Target, a nucleotidyltransferase from unclassified Desulfobacteraceae: MKRFLQKNREKILQLAYKHGASDVRVFDNPNPDHQNQIGFLVNLDQGRTLLDQGGLLMDLQELLNCEVYVFTEKGLKDDYRKRILKQAVVL

Starting nanobody, numbered sequentially along the chain: QVQLVESGGALVQPGGSLRLSCAASGFPGIPVLSRWYRQAPGKEREWVAGMLAEGGRTSYEDSVKGRFTISRDDARNTVYLQMNSLKPEDTAVYYCNVWTGDNYWGQGTQVTVSS

Modelled complex:
């Protein structure tokens, strides 16, 4: 997983910048009942909306050819928040 | 109150075509991202296709590009997956997903491609 993401690091960051996202962090298995999924935790610039977040999500799914989640810290549900913040690492 | 109901799954021969439908109800406003996933026996669920509500931009998993088309009828609040040139490896349960900041999933519809 990490090697795969590092190979695509520049492309991932370019997609994030395209959608006004920064401070990109990654974590594995956002849903413990499923495998082969990648979580992204991002900061959205002021004025960006769910449309930007969804666009980034779709671009990342196409780039990586796997199930992708894109969260902001404010969008993290309480039941996942601590685990995701602990696991997430800067890309 | 949010409901996603898939339909259109069937048994078809290789090379055949199917159109899946996903009728959505109970969403406030238009869903931001509509997607199709599939899960073959013994495999993990995988993304197949997606469509953004704004602009109608679409995206596809590599193995279905040129064969599958995602589309939407806003008046009926329904998302479609047109599947052409079907292959045995397309056999799976197909799931509709809508993302609004949260994910919503349908129950799935079975597609079987076999001679």
């Amino acid at each position: 997983m990490k090697r795969f993401l590092q190979k695509n690091r520049e492309k991932i960051l370019q997609l994030a910048y395209k959608h006004g996202a920064s401070d990109v962090r990654v974590f594995d298995n956002p849903n413990p009942d499923h495998q082969n999924q990648i979580g992204f935790l991002v900061n959205l610039d002021q004025g960006r909306t769910l449309l930007d977040q969804g666009g980034l999500l779709m671009d990342l799914q196409e780039l990586l050819n796997c199930e992708v989640y894109v969260f902001t810290e404010k969008g993290l549900k309480d039941d996942y928040r601590k685990r995701i913040l602990k696991q997430a690492v800067v890309l | 109150q949010v409901q996603l109901v898939e339909s259109g799954g069937a048994l078809v021969q290789p090379g055949g075509s199917l159109r899946l439908s996903c009728a959505a109800s109970g969403f406030p406003g238009i869903p931001v991202l509509s997607r199709w996933y599939r899960q073959a026996p013994g495999k993990e669920r995988e993304w197949v296709a997606g469509m953004l509500a704004e602009g109608g931009r679409t995206s596809y998993e590599d193995s279905v590009k040129g064969r599958f088309t995602i589309s939407r009828d806003d008046a009926r609040n329904t998302v479609y997956l047109q599947m052409n040139s079907l292959k045995p490896e397309d056999t799976a349960v197909y799931y509709c997903n809508v993302w609004t900041g949260d994910n919503y999933w349908g129950q799935g519809t079975q597609v079987t491609v076999s001679s």

All structures and binding outcomes here are computed predictions, and none is measured.

The first variant carries R35E, E54T and R57N. Binder R35 hydrogen-bonds to target Q61, binder E54 rests on target L51, and binder R57 touches target M58 and pairs with D59. Per the model, binding moves sharply downward from the starting design. No reliable pose emerges, though removing two positive charges and adding a negative one at 35 may suit this acidic site poorly.

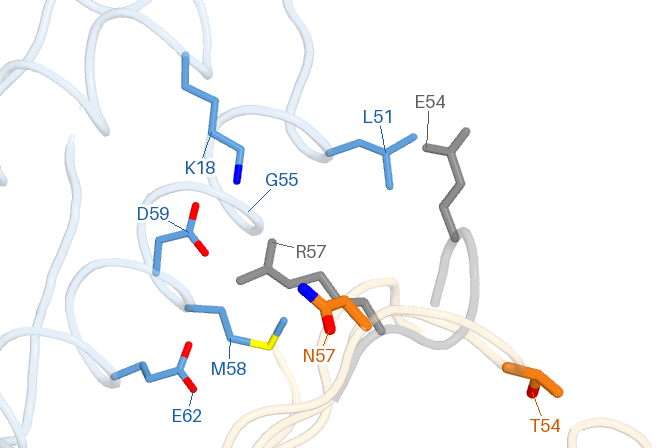
R57N and E54T on the earlier pose, with old side chains gray, new ones orange and target residues, including L51, M58 and D59, blue. Throughout, dashed lines are the polar contacts of just the one model drawn; the discussion ignores those that don't recur across predictions.

L52T changes a leucine lying across target G54, G55 and M58, while S59L changes a serine that touches target M58 and hydrogen-bonds to E62. Judged against the running best, still the starting design, the pair confers greatly diminished predicted binding. Threonine reaches only target M58, and leucine touches E62 without bonding. Uncovering the glycines and losing the hydrogen bond could both contribute.

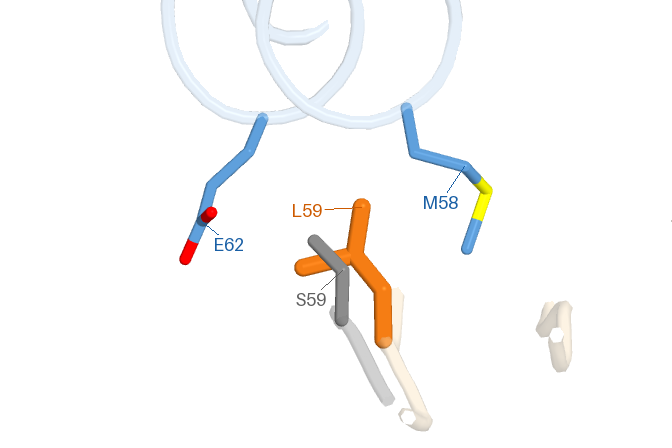
S59L beside target M58 and E62.

M51V, R57K and S59R alter a residue grazing target M58 and the partners of target D59 and E62. In silico, affinity improves, and this variant becomes the running best. Binder V51 stays marginal and K57 lacks the old salt bridge, but R59 bridges both target D59 and E62. One arginine serving two acids is a plausible, though unisolated, reason.

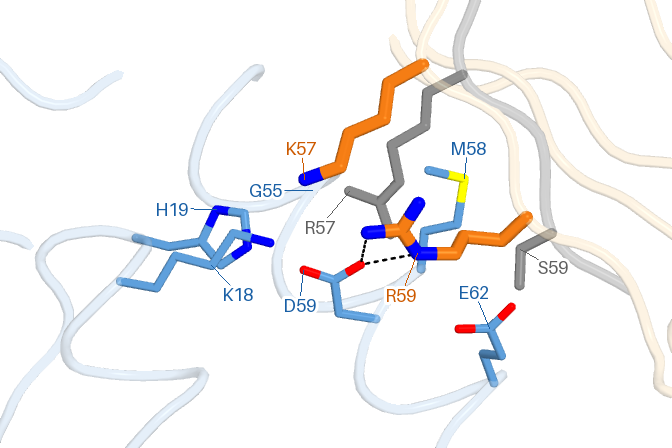
S59R and R57K near target K18, M58, D59 and E62.

L52Y and R59K replace the leucine over the target glycines and the arginine between the acids. Carrying both, the binder is predicted to bind far worse than the running best. Its placement is uncertain, so contacts offer no explanation, although tyrosine may be too large to lie against the helix.

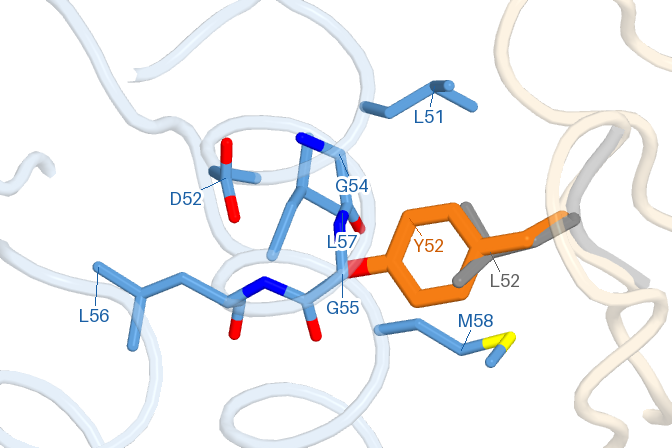
L52Y overlaid on the earlier pose, by target G54, G55 and M58.

G50A enlarges a glycine that only brushes target M58, and L52V shortens the leucine covering target G54, G55 and M58. Taken as a whole, the variant is expected to bind far less tightly than the running best. Both new residues meet target M58, but valine, like threonine, misses the glycines. Glycines leave a helix surface open, and leucine may have the right reach to cover it.

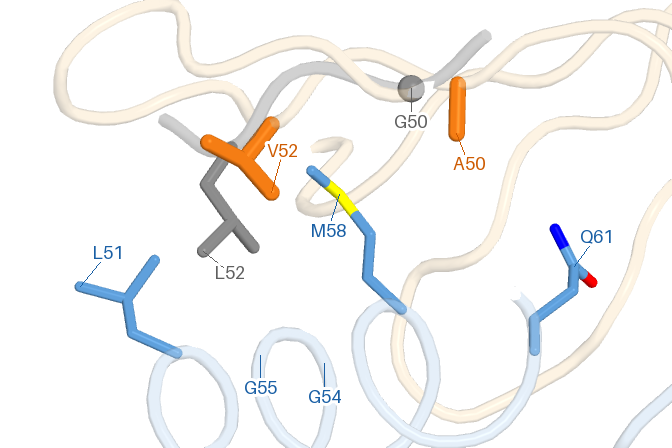
L52V and G50A facing target G54, G55 and M58.

R59T removes the arginine pairing with target D59 and E62, while N103S changes a residue scarcely reaching target Y69. Modelled binding moves steeply downward relative to the running best. Threonine still touches target M58 and E62, and serine has no stable partner. The missing salt bridges seem the likelier cost.

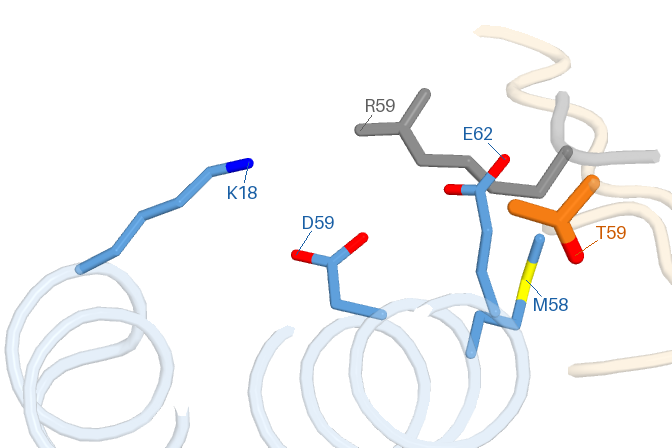
R59T with target M58, D59 and E62.

G50K and K57Y change the glycine near target M58 and the lysine resting on that same methionine. Against the running best, they confer much weaker predicted binding. Binder K50 hydrogen-bonds to target Q61 and the M58 backbone, and binder Y57 to target D59. However, binder R59 loses its bridge to D59 and binder W47 leaves target E62, so the new bonds may displace more useful contacts.

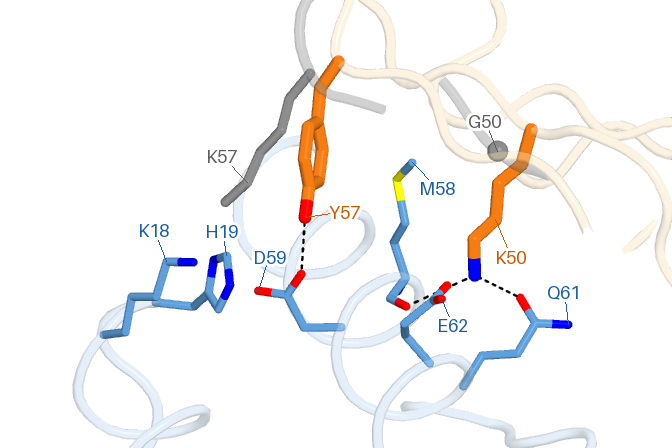
K57Y and G50K near target M58, D59 and Q61.

R59S replaces the partner of target D59 and E62, and W99F shrinks a tryptophan spanning target L50, Q53, G54 and L57. In silico, affinity declines relative to the running best. Serine hydrogen-bonds to target E62, while phenylalanine covers only Q53 and G54. Lost charge pairing and reduced hydrophobic cover are both plausible causes.

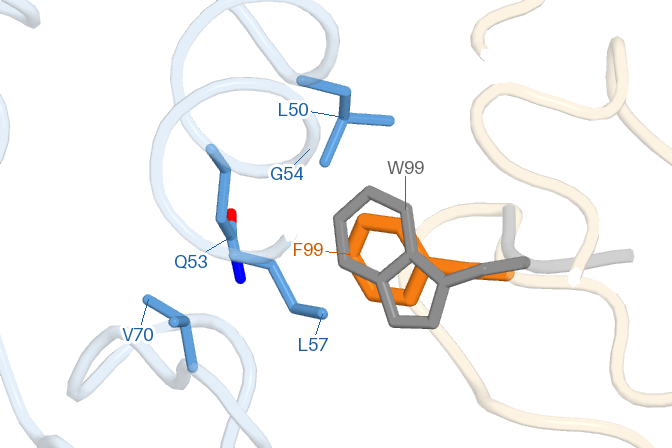
W99F against target L50, Q53, G54 and L57.

R35V replaces the arginine bonded to target Q61, and N103M the asparagine at the edge of target Y69. Carrying these, the binder is predicted to bind better, and it becomes the running best. Valine hardly reaches Q61, but methionine settles on target L57 and Y69, and binder Y37 gains a hydrogen bond to the target C66 backbone. Added hydrophobic burial may explain the gain, though either mutation could contribute.

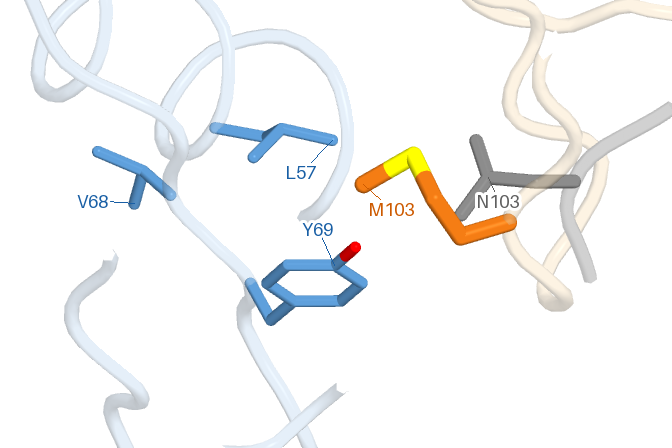
N103M beside target L57, V68 and Y69.

V32T changes a valine on target L50 and L51, V35R restores arginine where valine skims target Q61, and R59Y replaces the arginine bridging the acids. Taken together, they are expected to leave binding weaker than in the running best. Threonine keeps both leucine contacts and arginine bonds to Q61 again, but tyrosine merely rests on target M58 and D59. Losing the salt bridges, along with hydrogen bonds from binder Y37, probably outweighs the gains.

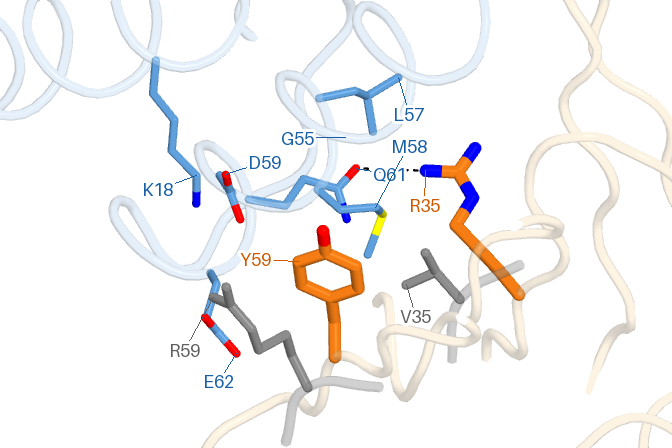
R59Y and V35R near target M58, D59, Q61 and E62.

L33V shortens a leucine on target L57 and M58, G50N enlarges the glycine beside M58, and R59S again replaces the bridging arginine. Per the model, binding falls far below the running best. Valine trades target L57 for G54, asparagine meets M58, and serine only touches E62. Binder K57 picks up target D59, apparently too little compensation.

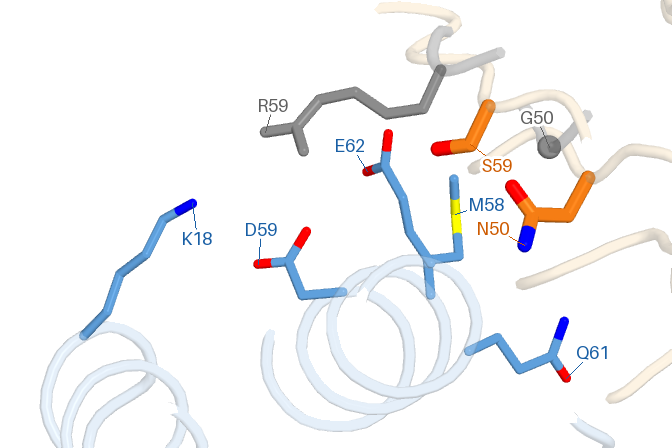
R59S and G50N with target M58, D59, Q61 and E62.

V35T, L52T and D102Y alter the valine near target Q61, the leucine over the target glycines and an aspartate paired with target K77. Judged against the running best, they confer greatly diminished computed binding. There is no dependable pose to interpret, though the result matches the other variants that replace binder L52.

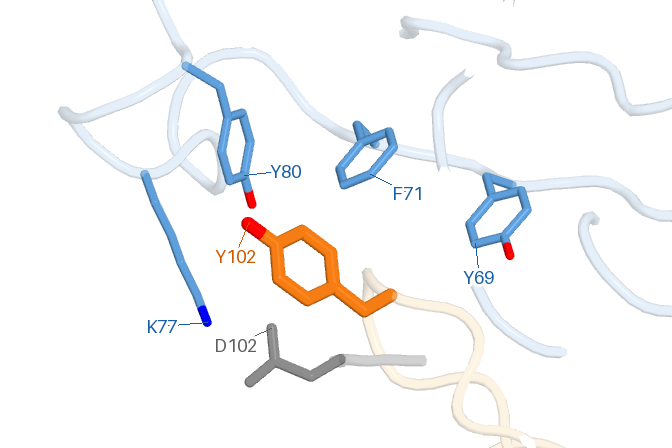
D102Y overlaid on the earlier pose, near target Y69, F71, K77 and Y80.

V32I enlarges the valine on target L50 and L51, while G50R and G101S replace glycines that graze target M58 and L50, respectively. In silico, affinity declines steeply from the running best. The binding geometry is unresolved. All three mutations add bulk, so crowding is one possibility.

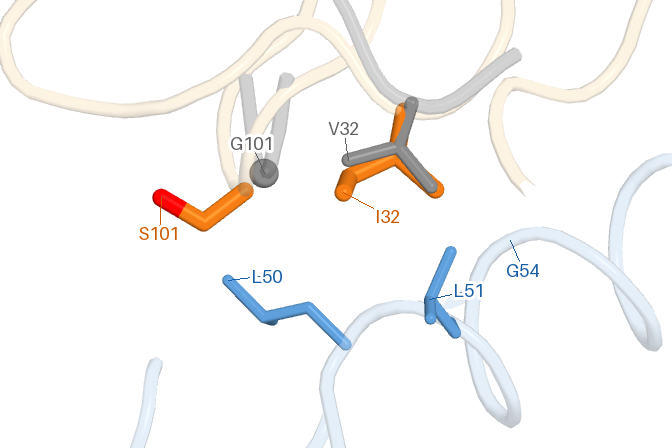
V32I and G101S by target L50, L51 and G54.

V32F puts a ring at the contact with target L50 and L51, and R59V replaces the arginine serving target D59 and E62. With both, the binder is predicted to bind far worse than the running best. No trustworthy pose shows why, but valine cannot pair with acids, and phenylalanine may fit poorly.

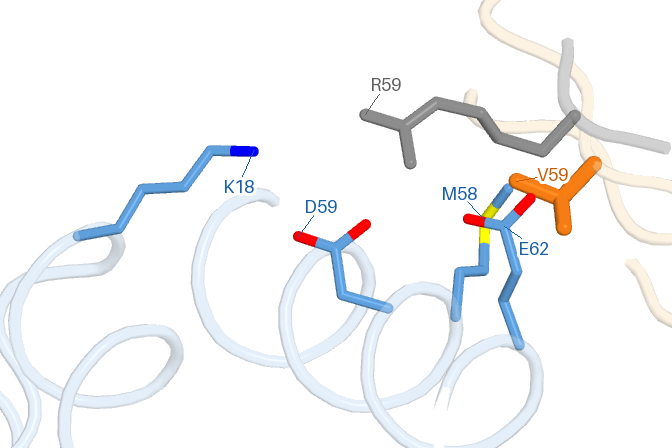
R59V near target K18, M58, D59 and E62.

G50N changes the glycine next to target M58, and W99Y the tryptophan across target L50, Q53, G54 and L57. This variant is expected to bind far less tightly than the running best. Asparagine hydrogen-bonds to target Q61, and tyrosine to target Q53 and the V70 backbone. Yet the smaller ring misses L50, and binder Y37 leaves target C66, suggesting that extra polar bonds do not repay the lost packing.

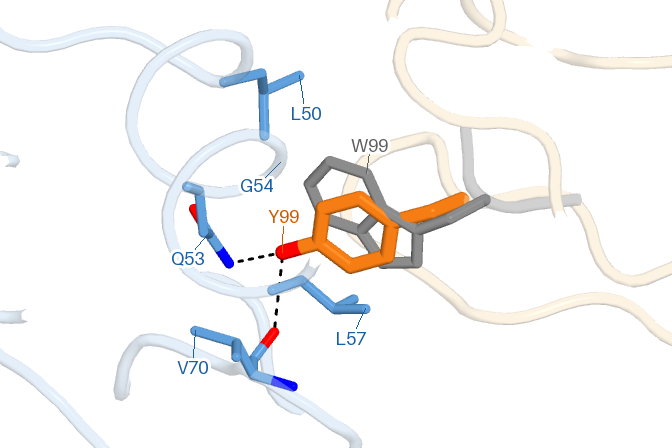
W99Y among target L50, Q53, L57 and V70.

V32L and W99L place leucines at the valine on target L50 and L51 and at the tryptophan reaching from target L50 to L57. Relative to the running best, modelled binding moves sharply downward. The pose is too uncertain to read, but leucine probably cannot match the broad face of tryptophan.

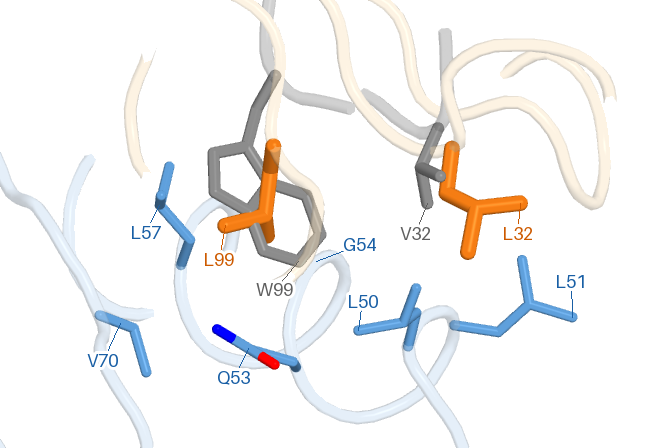
W99L and V32L facing target L50, L51, Q53 and L57.

E54D shortens the glutamate on target L51, and D102Y replaces the aspartate paired with target K77. Compared with the running best, they confer diminished predicted binding. Both positions still touch their partners, but tyrosine forms no salt bridge, which is the more evident candidate for the loss.

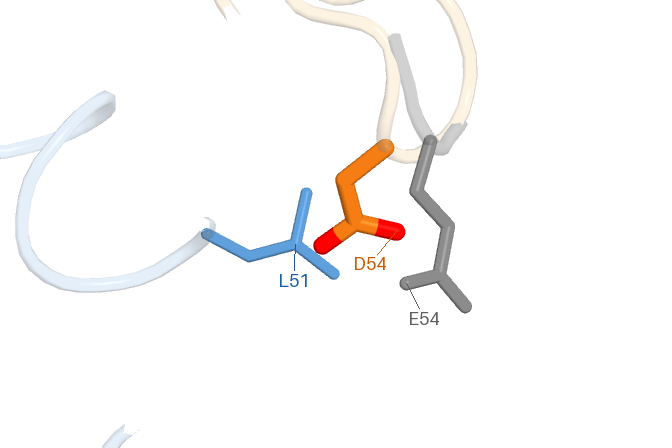
E54D beside target L51.

K57L replaces a lysine lying on target M58 near the like-charged K18, and D102G removes the partner of target K77. In silico, affinity declines greatly relative to the running best. Leucine keeps the M58 contact, glycine makes no lasting contact, and binder Y37 loses target C66. Any relief from charge repulsion appears too small to offset these losses.

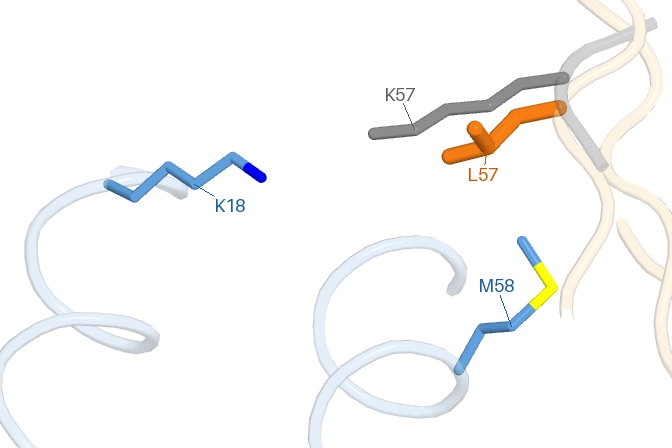
K57L with target K18 and M58.

The best design overall carries R35V, M51V, R57K, S59R and N103M: QVQLVESGGALVQPGGSLRLSCAASGFPGIPVLSVWYRQAPGKEREWVAGVLAEGGKTRYEDSVKGRFTISRDDARNTVYLQMNSLKPEDTAVYYCNVWTGDMYWGQGTQVTVSS

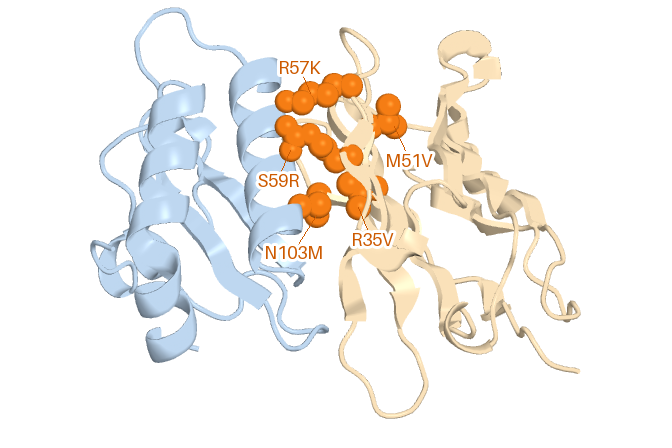
The final complex, with the target pale blue, the binder pale orange and side chains that differ from the start as orange spheres.

The predictions favor a binder that covers the target helix from L50 to M58 with closely fitted hydrophobic side chains. On the binder, that means valine at 32, leucines at 33 and 52, and tryptophan at 99. Methionine at 103, favored together with valine at 35, extends this cover to target Y69.

Around that core, the predictions favor complementary charges: binder R59 for target D59 and E62, and binder D102 for target K77. Binder framework residues Y37, R45, W47 and W105, never mutated here, add contacts between target Q61 and Y69.

The mutations to avoid are those that recur in variants with weaker predicted binding: replacing binder V32, L52 or R59, shrinking W99, neutralizing D102 or giving G50 a side chain. Extra hydrogen bonds seem a poor trade for existing packing or salt bridges. Because every variant combines mutations, each of these preferences remains an inference.